# Fitting a minibinder to a Toprim domain protein

The starting design is a 63-residue helical minibinder that rests mainly by its third helix on a Toprim domain-containing protein from Candidatus Altarchaeota.

Target sequence: MGAMKDKQDILEEFLESLDCPIIVEGRRDAEALMKLDVDEGDIVVLNKGQSLLETVEALQDCSEVIILTDMDRAGKVLRKKLLKMMGAYGIHEKRRPRELFSQLRLSHVEGL

Starting binder: MSEKEKAVVRAVLIAIGIALKHEGKSWEEKEKALKEYVKEKGLSEGMYHHANRALKALKKLAQ

Backbone model:
């Protein structure tokens, strides 16, 4: 199996896993997802003038949420804050998409 | 029925209503109409998500 097939398999699993709202840090992240045909209606961008709590409260009708904040220290801190607030509303993190996205950014950006 | 389940049902009904009100228009026009409805009614992001997915499901069934 070549590198292109490995990247496509991961990308396909990632895209198929996107069945709940996806929180991203900024507009560039949202645009990258939309280039992969992720529906804008499934993407929630932080820093639109709303607090983190307001963002989570707006999602309280959902059972699961995907968190695609950056993998650096700041992005992990944001994820931890979001998880704590989500717990208060009965919203669970769907973790698999973040795991796959991390693999895509490490291998697919370099190999595309 | 839980409150989250009731929200999904309401969102499905919204999507059906949009599709019927905009019968004969393109799916892009129907999707835009849903976004406008969400803004007009002040619906939450979660309600928009559920309604949008329901409208996409209707699109797939029609194709």
């Amino acid at each position: 199996m070549g590198a292109m097939k490995d990247k496509q398999d991961i990308l396909e699993e990632f895209l198929e896993s996107l069945d709940c709202p996806i929180i991203v840090e900024g507009r560039r992240d949202a645009e990258a997802l939309m280039k992969l045909d992720v529906d804008e209606g499934d993407i929630v961008v932080l820093n639109k003038g709303q607090s983190l709590l307001e963002t989570v409260e707006a999602l309280q009708d959902c059972s699961e949420v995907i968190i695609l904040t950056d993998m650096d220290r700041a992005g992990k801190v944001l994820r931890k804050k979001l998880l704590k607030m989500m717990g208060a509303y009965g919203i669970h993190e769907k973790r698999r998409p973040r795991e796959l996205f991390s693999q895509l950014r490490l291998s697919h950006v370099e190999g595309l | 029925m839980s409150e989250k389940e009731k929200a999904v049902v309401r969102a499905v009904l919204i999507a059906i209503g949009i599709a019927l009100k905009h019968e004969g228009k393109s799916w892009e026009e129907k999707e835009k109409a849903l976004k406008e409805y969400v803004k007009e009614k002040g619906l939450s992001e979660g309600m928009y998500h559920h309604a949008n997915r329901a409208l996409k499901a209707l699109k797939k069934l029609a194709q």

Binder residues 44 to 46, leading into helix 3, meet target V44, A58 and L59. Further along, binder H49 lies against target C20 and P21, while binder N52, R53 and K56 face the acidic target pair D39 and D42. From helix 1, binder K4 hydrogen-bonds to the target backbone at Q60, C62 and Y89.

All structures and binding effects here are computed, not measured in a laboratory. Each trial mutates the template, meaning the best binder so far.

## Trial 1

Q: Could A7H/S44F/E45D cost the binder some of its grip?

A: Yes, the predicted grip loosens sharply. In the template, A7 touches target D61, S44 touches target A58, and E45 lies against target V44 and L59. The variant cannot be placed reliably, so the cause stays open.

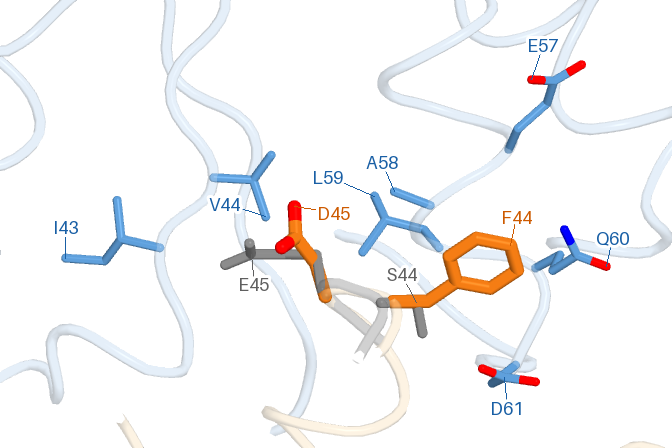
E45D and S44F near target V44, A58 and L59, with old side chains gray, new ones orange and target residues blue. These views use one predicted model apiece and draw its polar contacts as dashes; the text counts only contacts that most of the models share.

## Trial 2

Q: What happens to affinity when K4S/N52R is introduced?

A: Predicted affinity falls steeply, and no dependable pose emerges. Serine is probably too short for lysine's backbone hydrogen bonds, while arginine may disrupt asparagine's bond to target D39.

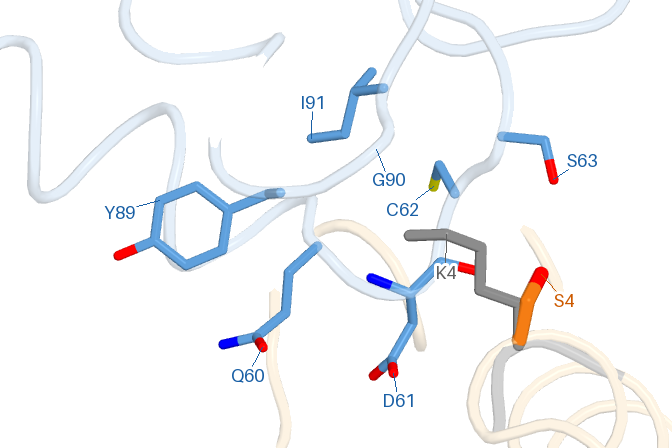
K4S overlaid on the template's pose, near target Q60, C62 and Y89.

## Trial 3

Q: If G46A/K56S went into the binder, would the complex be more or less stable?

A: Far less stable in the model, with its arrangement uncertain. Binder G46 bonds backbone to backbone with target A58, where a methyl group might intrude. Serine also lacks the charge for lysine's salt bridge to target D39.

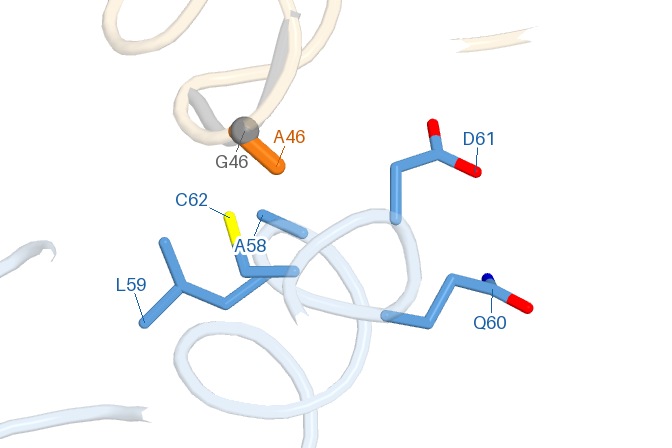
G46A overlaid on the template's pose, near target A58 and L59.

## Trial 4

Q: What's the effect of M47H/N52K on binding?

A: Negative, and strongly so in the prediction. In the template, M47 only grazes target D61, while N52 hydrogen-bonds to target D39. Losing that bond may matter, but there is no trustworthy pose to check.

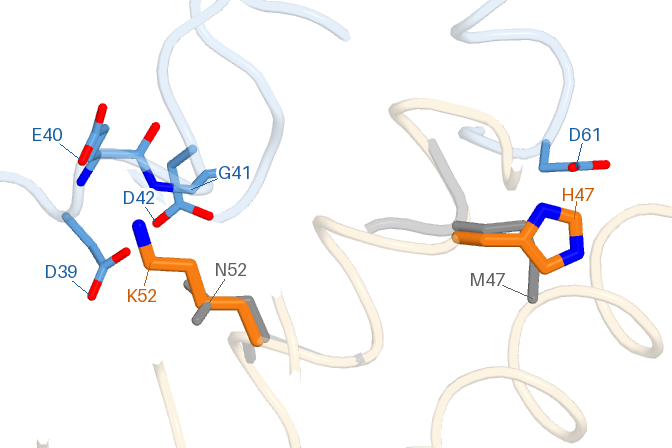
N52K and M47H overlaid on the template's pose, near target D39 and D61.

## Trial 5

Q: Could K35R/E45N loosen the binder's hold?

A: No, the modelled hold stays about as before. Binder R35, in helix 2, loses lysine's salt bridge to target E40. Binder N45 keeps target V44 and L59 and adds A58. Either both changes are minor or they offset each other. Neither is kept.

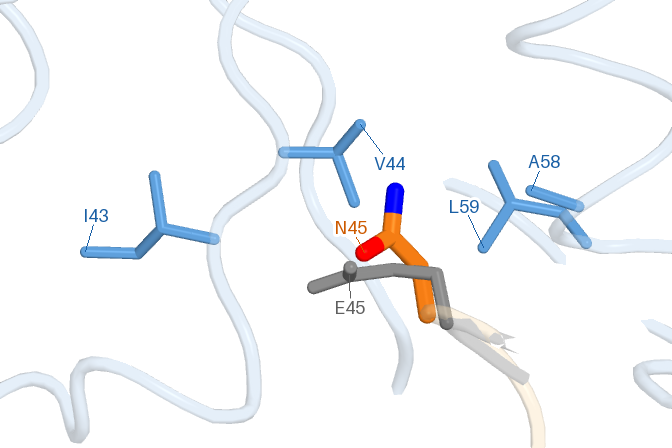
E45N beside target V44, A58 and L59.

## Trial 6

Q: How does affinity respond to K35L/H49Q?

A: Computed affinity drops a long way, leaving the pose unresolved. Leucine cannot form a salt bridge with target E40, and glutamine lacks the ring that rests on target C20 and P21. Either loss could contribute.

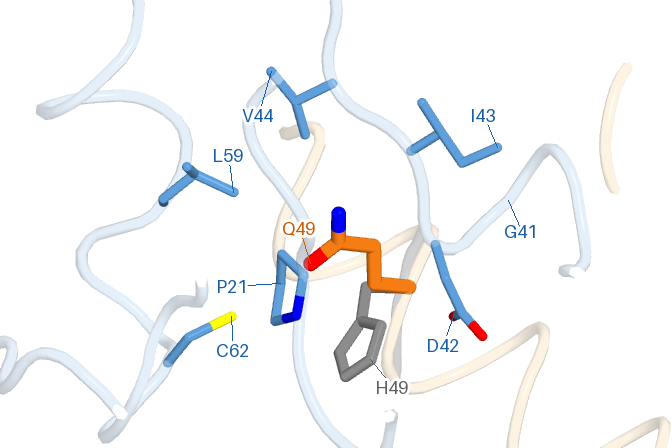
H49Q overlaid on the template's pose, near target P21 and D42.

## Trial 7

Q: Would A7I/E45A make the complex more or less stable?

A: Much less stable, the prediction says, with no clear placement. Isoleucine may crowd target D61, and alanine offers less surface than glutamate to target V44 and L59.

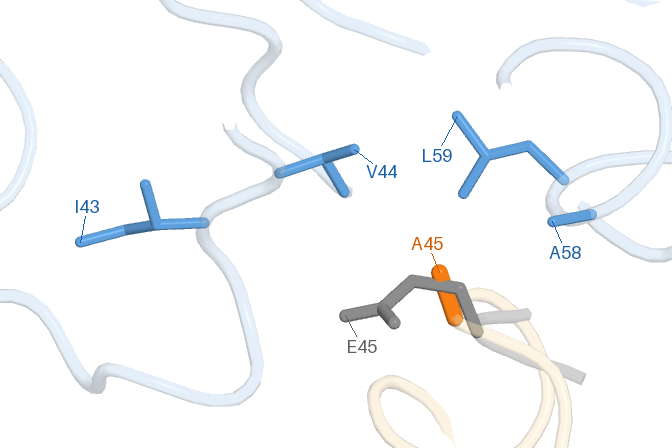
E45A near target V44 and L59.

## Trial 8

Q: What's the effect of H49W/N52R?

A: Negative, by a wide predicted margin. The original residues hydrogen-bond to target D42 and D39 respectively; the new contacts are unknown. Long basic residues at binder position 52 repeatedly accompany large losses, suggesting a poor fit, though never in isolation.

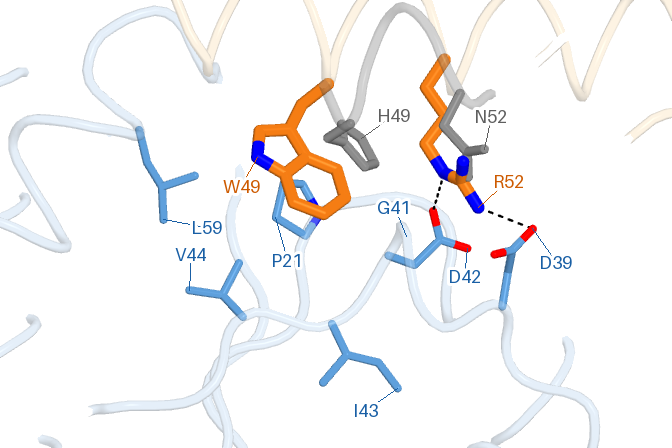
H49W and N52R near target P21, D39 and D42.

## Trial 9

Q: Could E45T/K56R cost the binder some grip?

A: No, the predicted grip tightens. Binder T45 trades target V44 for A58 while keeping L59. Binder R56 forms salt bridges with both target D39 and D42, where lysine reaches only the first. Arginine's broad charged tip plausibly suits this acidic pair, though threonine may contribute. Both mutations join the template.

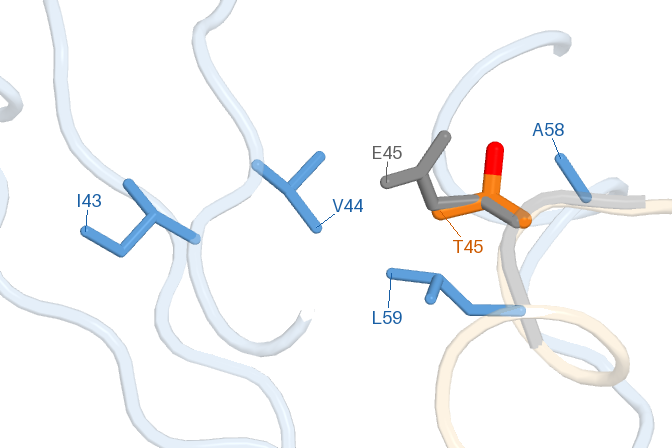
E45T beside target V44, A58 and L59.

## Trial 10

Q: What happens to affinity with H49M/R56H?

A: Modelled affinity falls. Binder M49 spreads across target P21, D42, I43 and V44 but loses histidine's hydrogen bond. Binder H56 hydrogen-bonds to target D39 without arginine's salt bridges. Weaker pairing with the target's acids may explain the decline.

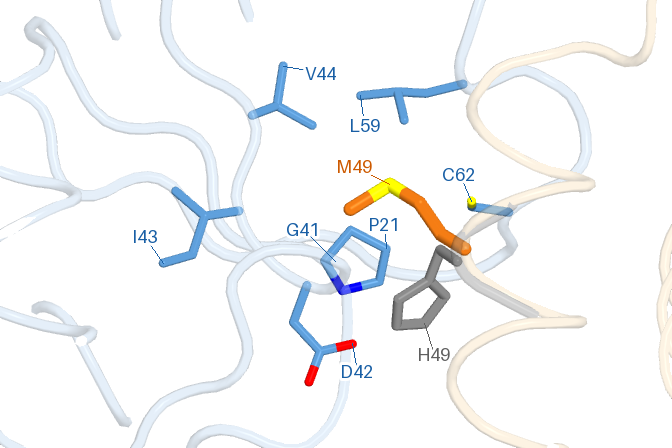
H49M beside target P21, D42, I43 and V44.

## Trial 11

Q: With M47Q/R53H, would the complex be more or less stable?

A: Far less stable, as computed. Binder Q47 only brushes target D61, where methionine now packs. Binder H53 loses both arginine's contact with target D19 and its salt bridge to target D42, probably because histidine is shorter and mostly uncharged.

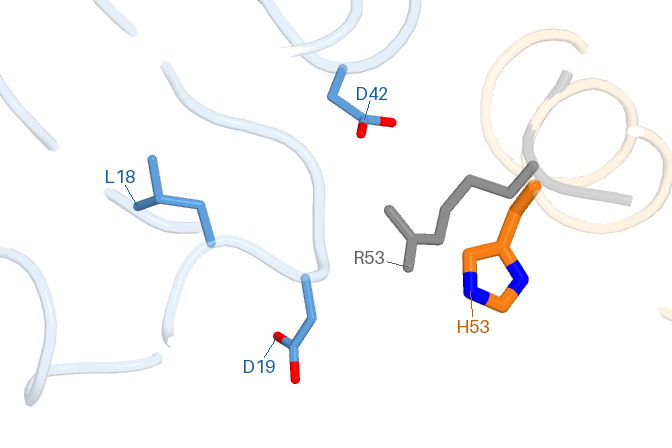
R53H near target D19 and D42.

## Trial 12

Q: What verdict describes the effect of M47I/Y48D/H49W?

A: Negative, with a large predicted loss and no settled pose. In the template, these helix 3 positions touch target D61, G41 and the patch around P21. The new aspartate may be repelled by nearby target acids, but its effect is not isolated.

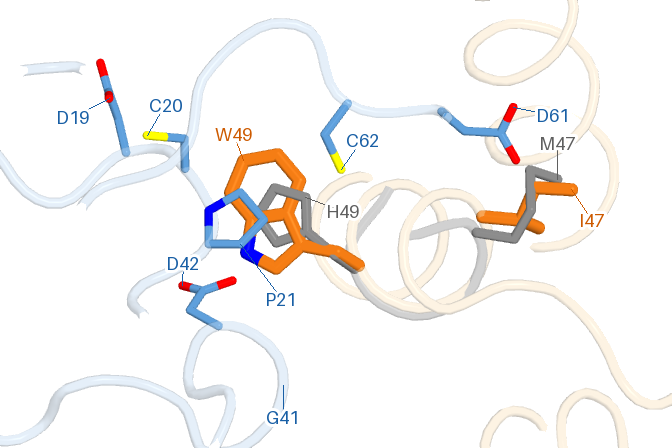
H49W and M47I overlaid on the template's pose, near target P21, D42 and D61.

## Trial 13

Q: Could K35R/H49R weaken the grip?

A: Yes, the computed grip loosens greatly, and the binder's position becomes uncertain. K35R, facing target E40, is tolerated in trial 5, so suspicion falls on H49R, which may fit poorly against target C20 and P21.

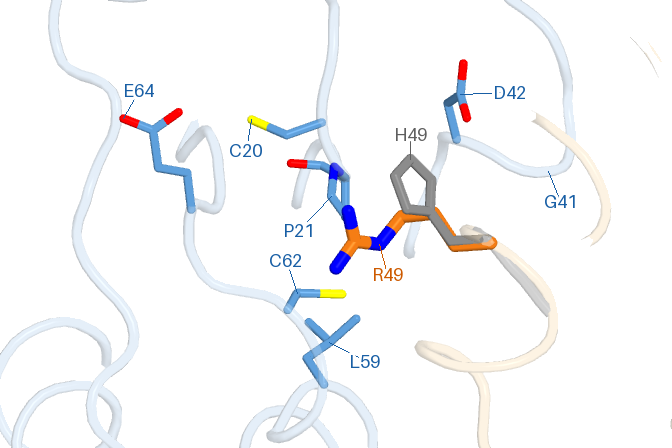
H49R overlaid on the template's pose, near target C20, P21 and D42.

## Trial 14

Q: What does G42K/R56K do to affinity?

A: Predicted affinity falls. Binder loop position 42 makes no lasting target contact either way, while binder K56 keeps the salt bridge to target D39 and loses the one to D42. This supports arginine's value, although replacing a loop glycine could also hurt.

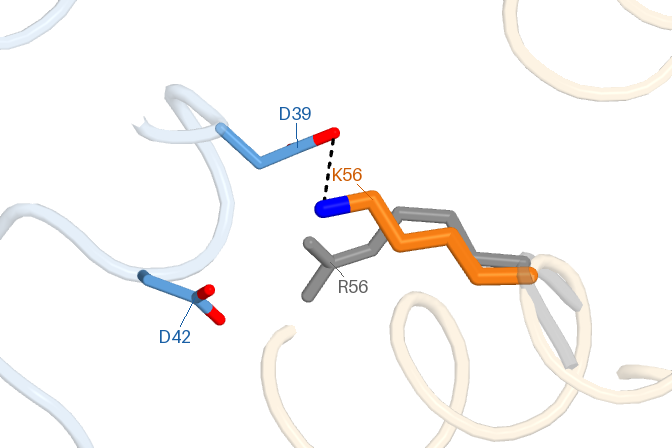
R56K beside target D39 and D42.

## Trial 15

Q: If K41Q/H49W went in, would the complex be more or less stable?

A: About equally stable in the model. Binder position 41, in helix 2, stays out of contact. Binder W49 covers target D19, C20 and P21 and hydrogen-bonds to target D42, while binder K4 loses some packing. Tryptophan can evidently fit, which points to its companion mutations in trials 8 and 12. The template is unchanged.

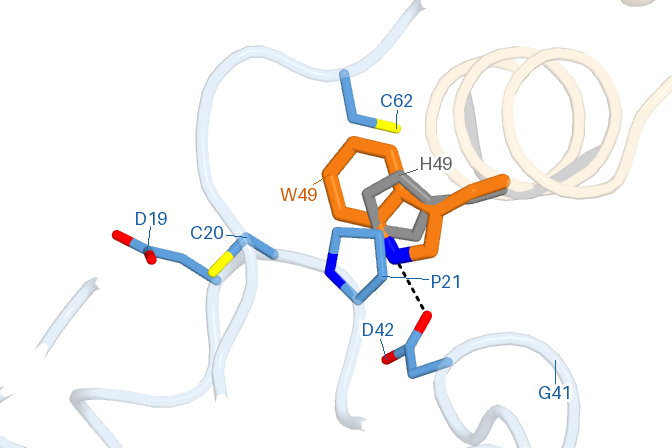
H49W beside target D19, C20, P21 and D42.

## Trial 16

Q: What's the effect of S44W/H49F?

A: Positive, by prediction. Binder W44 extends its loop contact from target A58 to Q60, and binder T45 gains a backbone hydrogen bond to target A58. Binder F49 rests on target C20, P21 and D42 without histidine's hydrogen bond, suggesting that ring packing suffices there. Both mutations are carried forward, with their shares of the gain unknown.

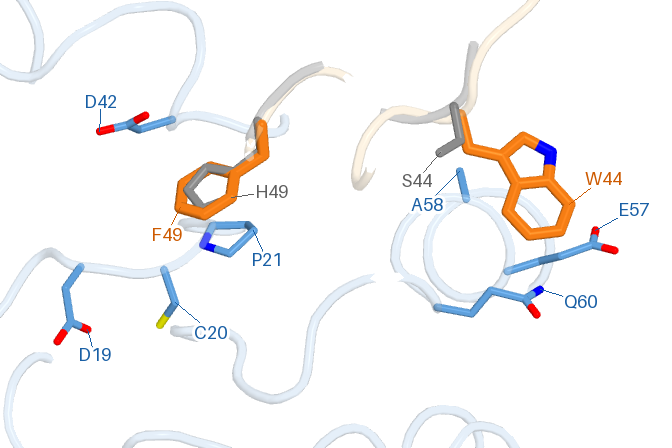
H49F and S44W beside target C20, P21, A58 and Q60.

## Trial 17

Q: Could T45S/R53S cost the binder some of its hold?

A: Yes, the predicted hold loosens drastically, with no convincing pose. The serines remove a methyl group near target A58 and L59 and the charge that pairs with target D42. As in trial 11, losing binder R53 is a likely factor.

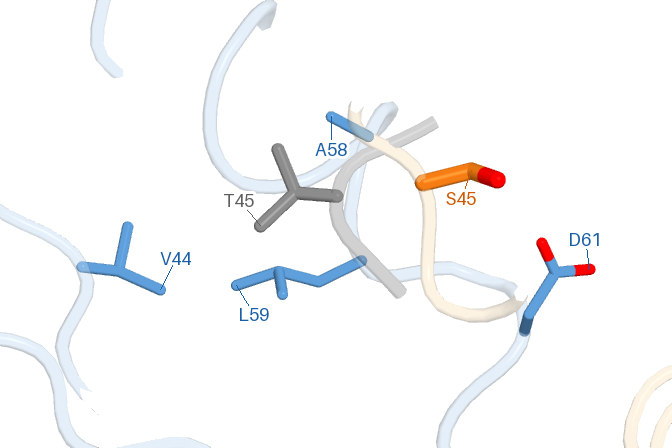
T45S overlaid on the template's pose, near target A58 and L59.

## Trial 18

Q: What happens to affinity when Y48H/F49H/R53Y is introduced?

A: Expected affinity plunges, and the binder sits differently. Its residue 48 moves from target G41 to D39, residue 49 shifts to target L15, and residue 53 disengages. Earlier templates accommodate H49, so the other mutations are likelier causes.

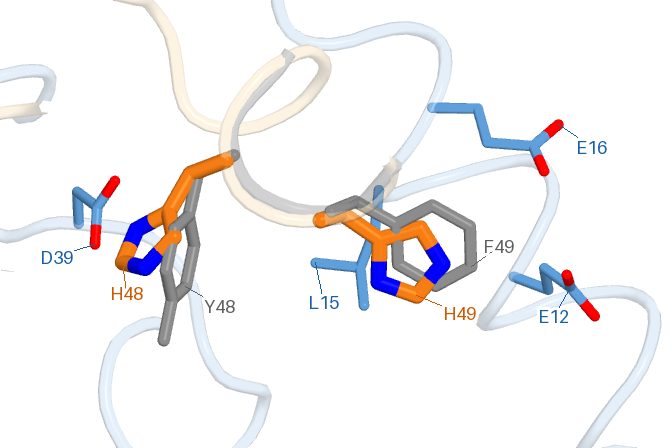
F49H and Y48H near target L15 and D39, with the template overlaid on the new pose.

## Trial 19

Q: Would A7S/L13E/L20I leave the complex more or less stable?

A: More stable, as modelled. Binder S7 adds a hydrogen bond to target D61, a natural pairing of hydroxyl and carboxylate, and the backbone of binder M47 gains one too. Binder positions 13 and 20, also in helix 1, stay off the target, so contacts cannot explain any part they play. All three mutations are kept.

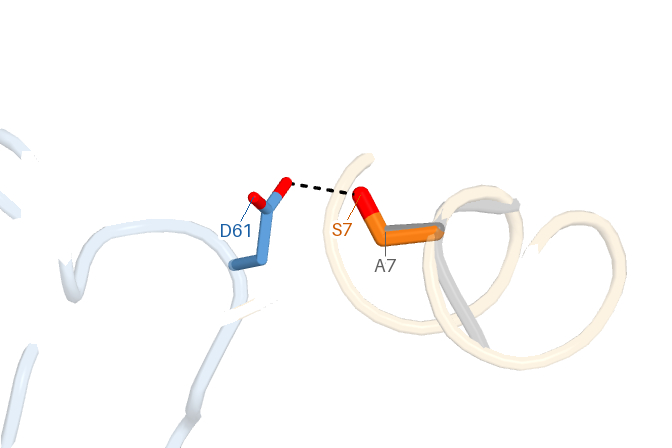
A7S beside target D61.

## What the target wants

The best design comes from trial 19. It carries A7S/L13E/L20I/S44W/E45T/H49F/K56R and is predicted to bind far better than the start, with a confidently modelled interface.

Final binder: MSEKEKSVVRAVEIAIGIAIKHEGKSWEEKEKALKEYVKEKGLWTGMYFHANRALRALKKLAQ

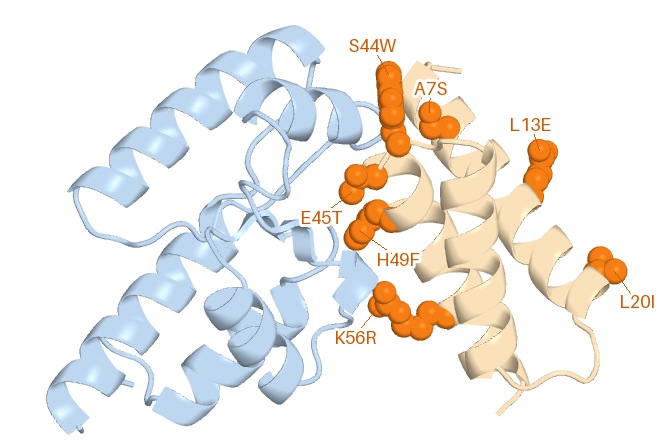
The final complex, with the target pale blue, the binder pale orange and mutated side chains as orange spheres.

Because mutations always come in groups, individual preferences are inferences. Against target D39 and D42, the predictions favor arginines at binder positions 53 and 56, with a short, hydrogen-bonding asparagine at 52. Against target C20 and P21, they favor an aromatic ring at binder position 49, with binder Y48 alongside on target G41.

Around target A58, they favor binder W44 and T45 for packing and G46 for a close backbone approach. Binder K4 and H50 supply hydrogen bonds to the target backbone, and a small hydroxyl at binder position 7 suits target D61.

The predictions argue against variants that shorten binder K4, R53 or R56, enlarge G46, put an acid at 48, or place long basic side chains at 49 or 52. Even on this acidic surface, positive charge appears useful only where the side chain also fits.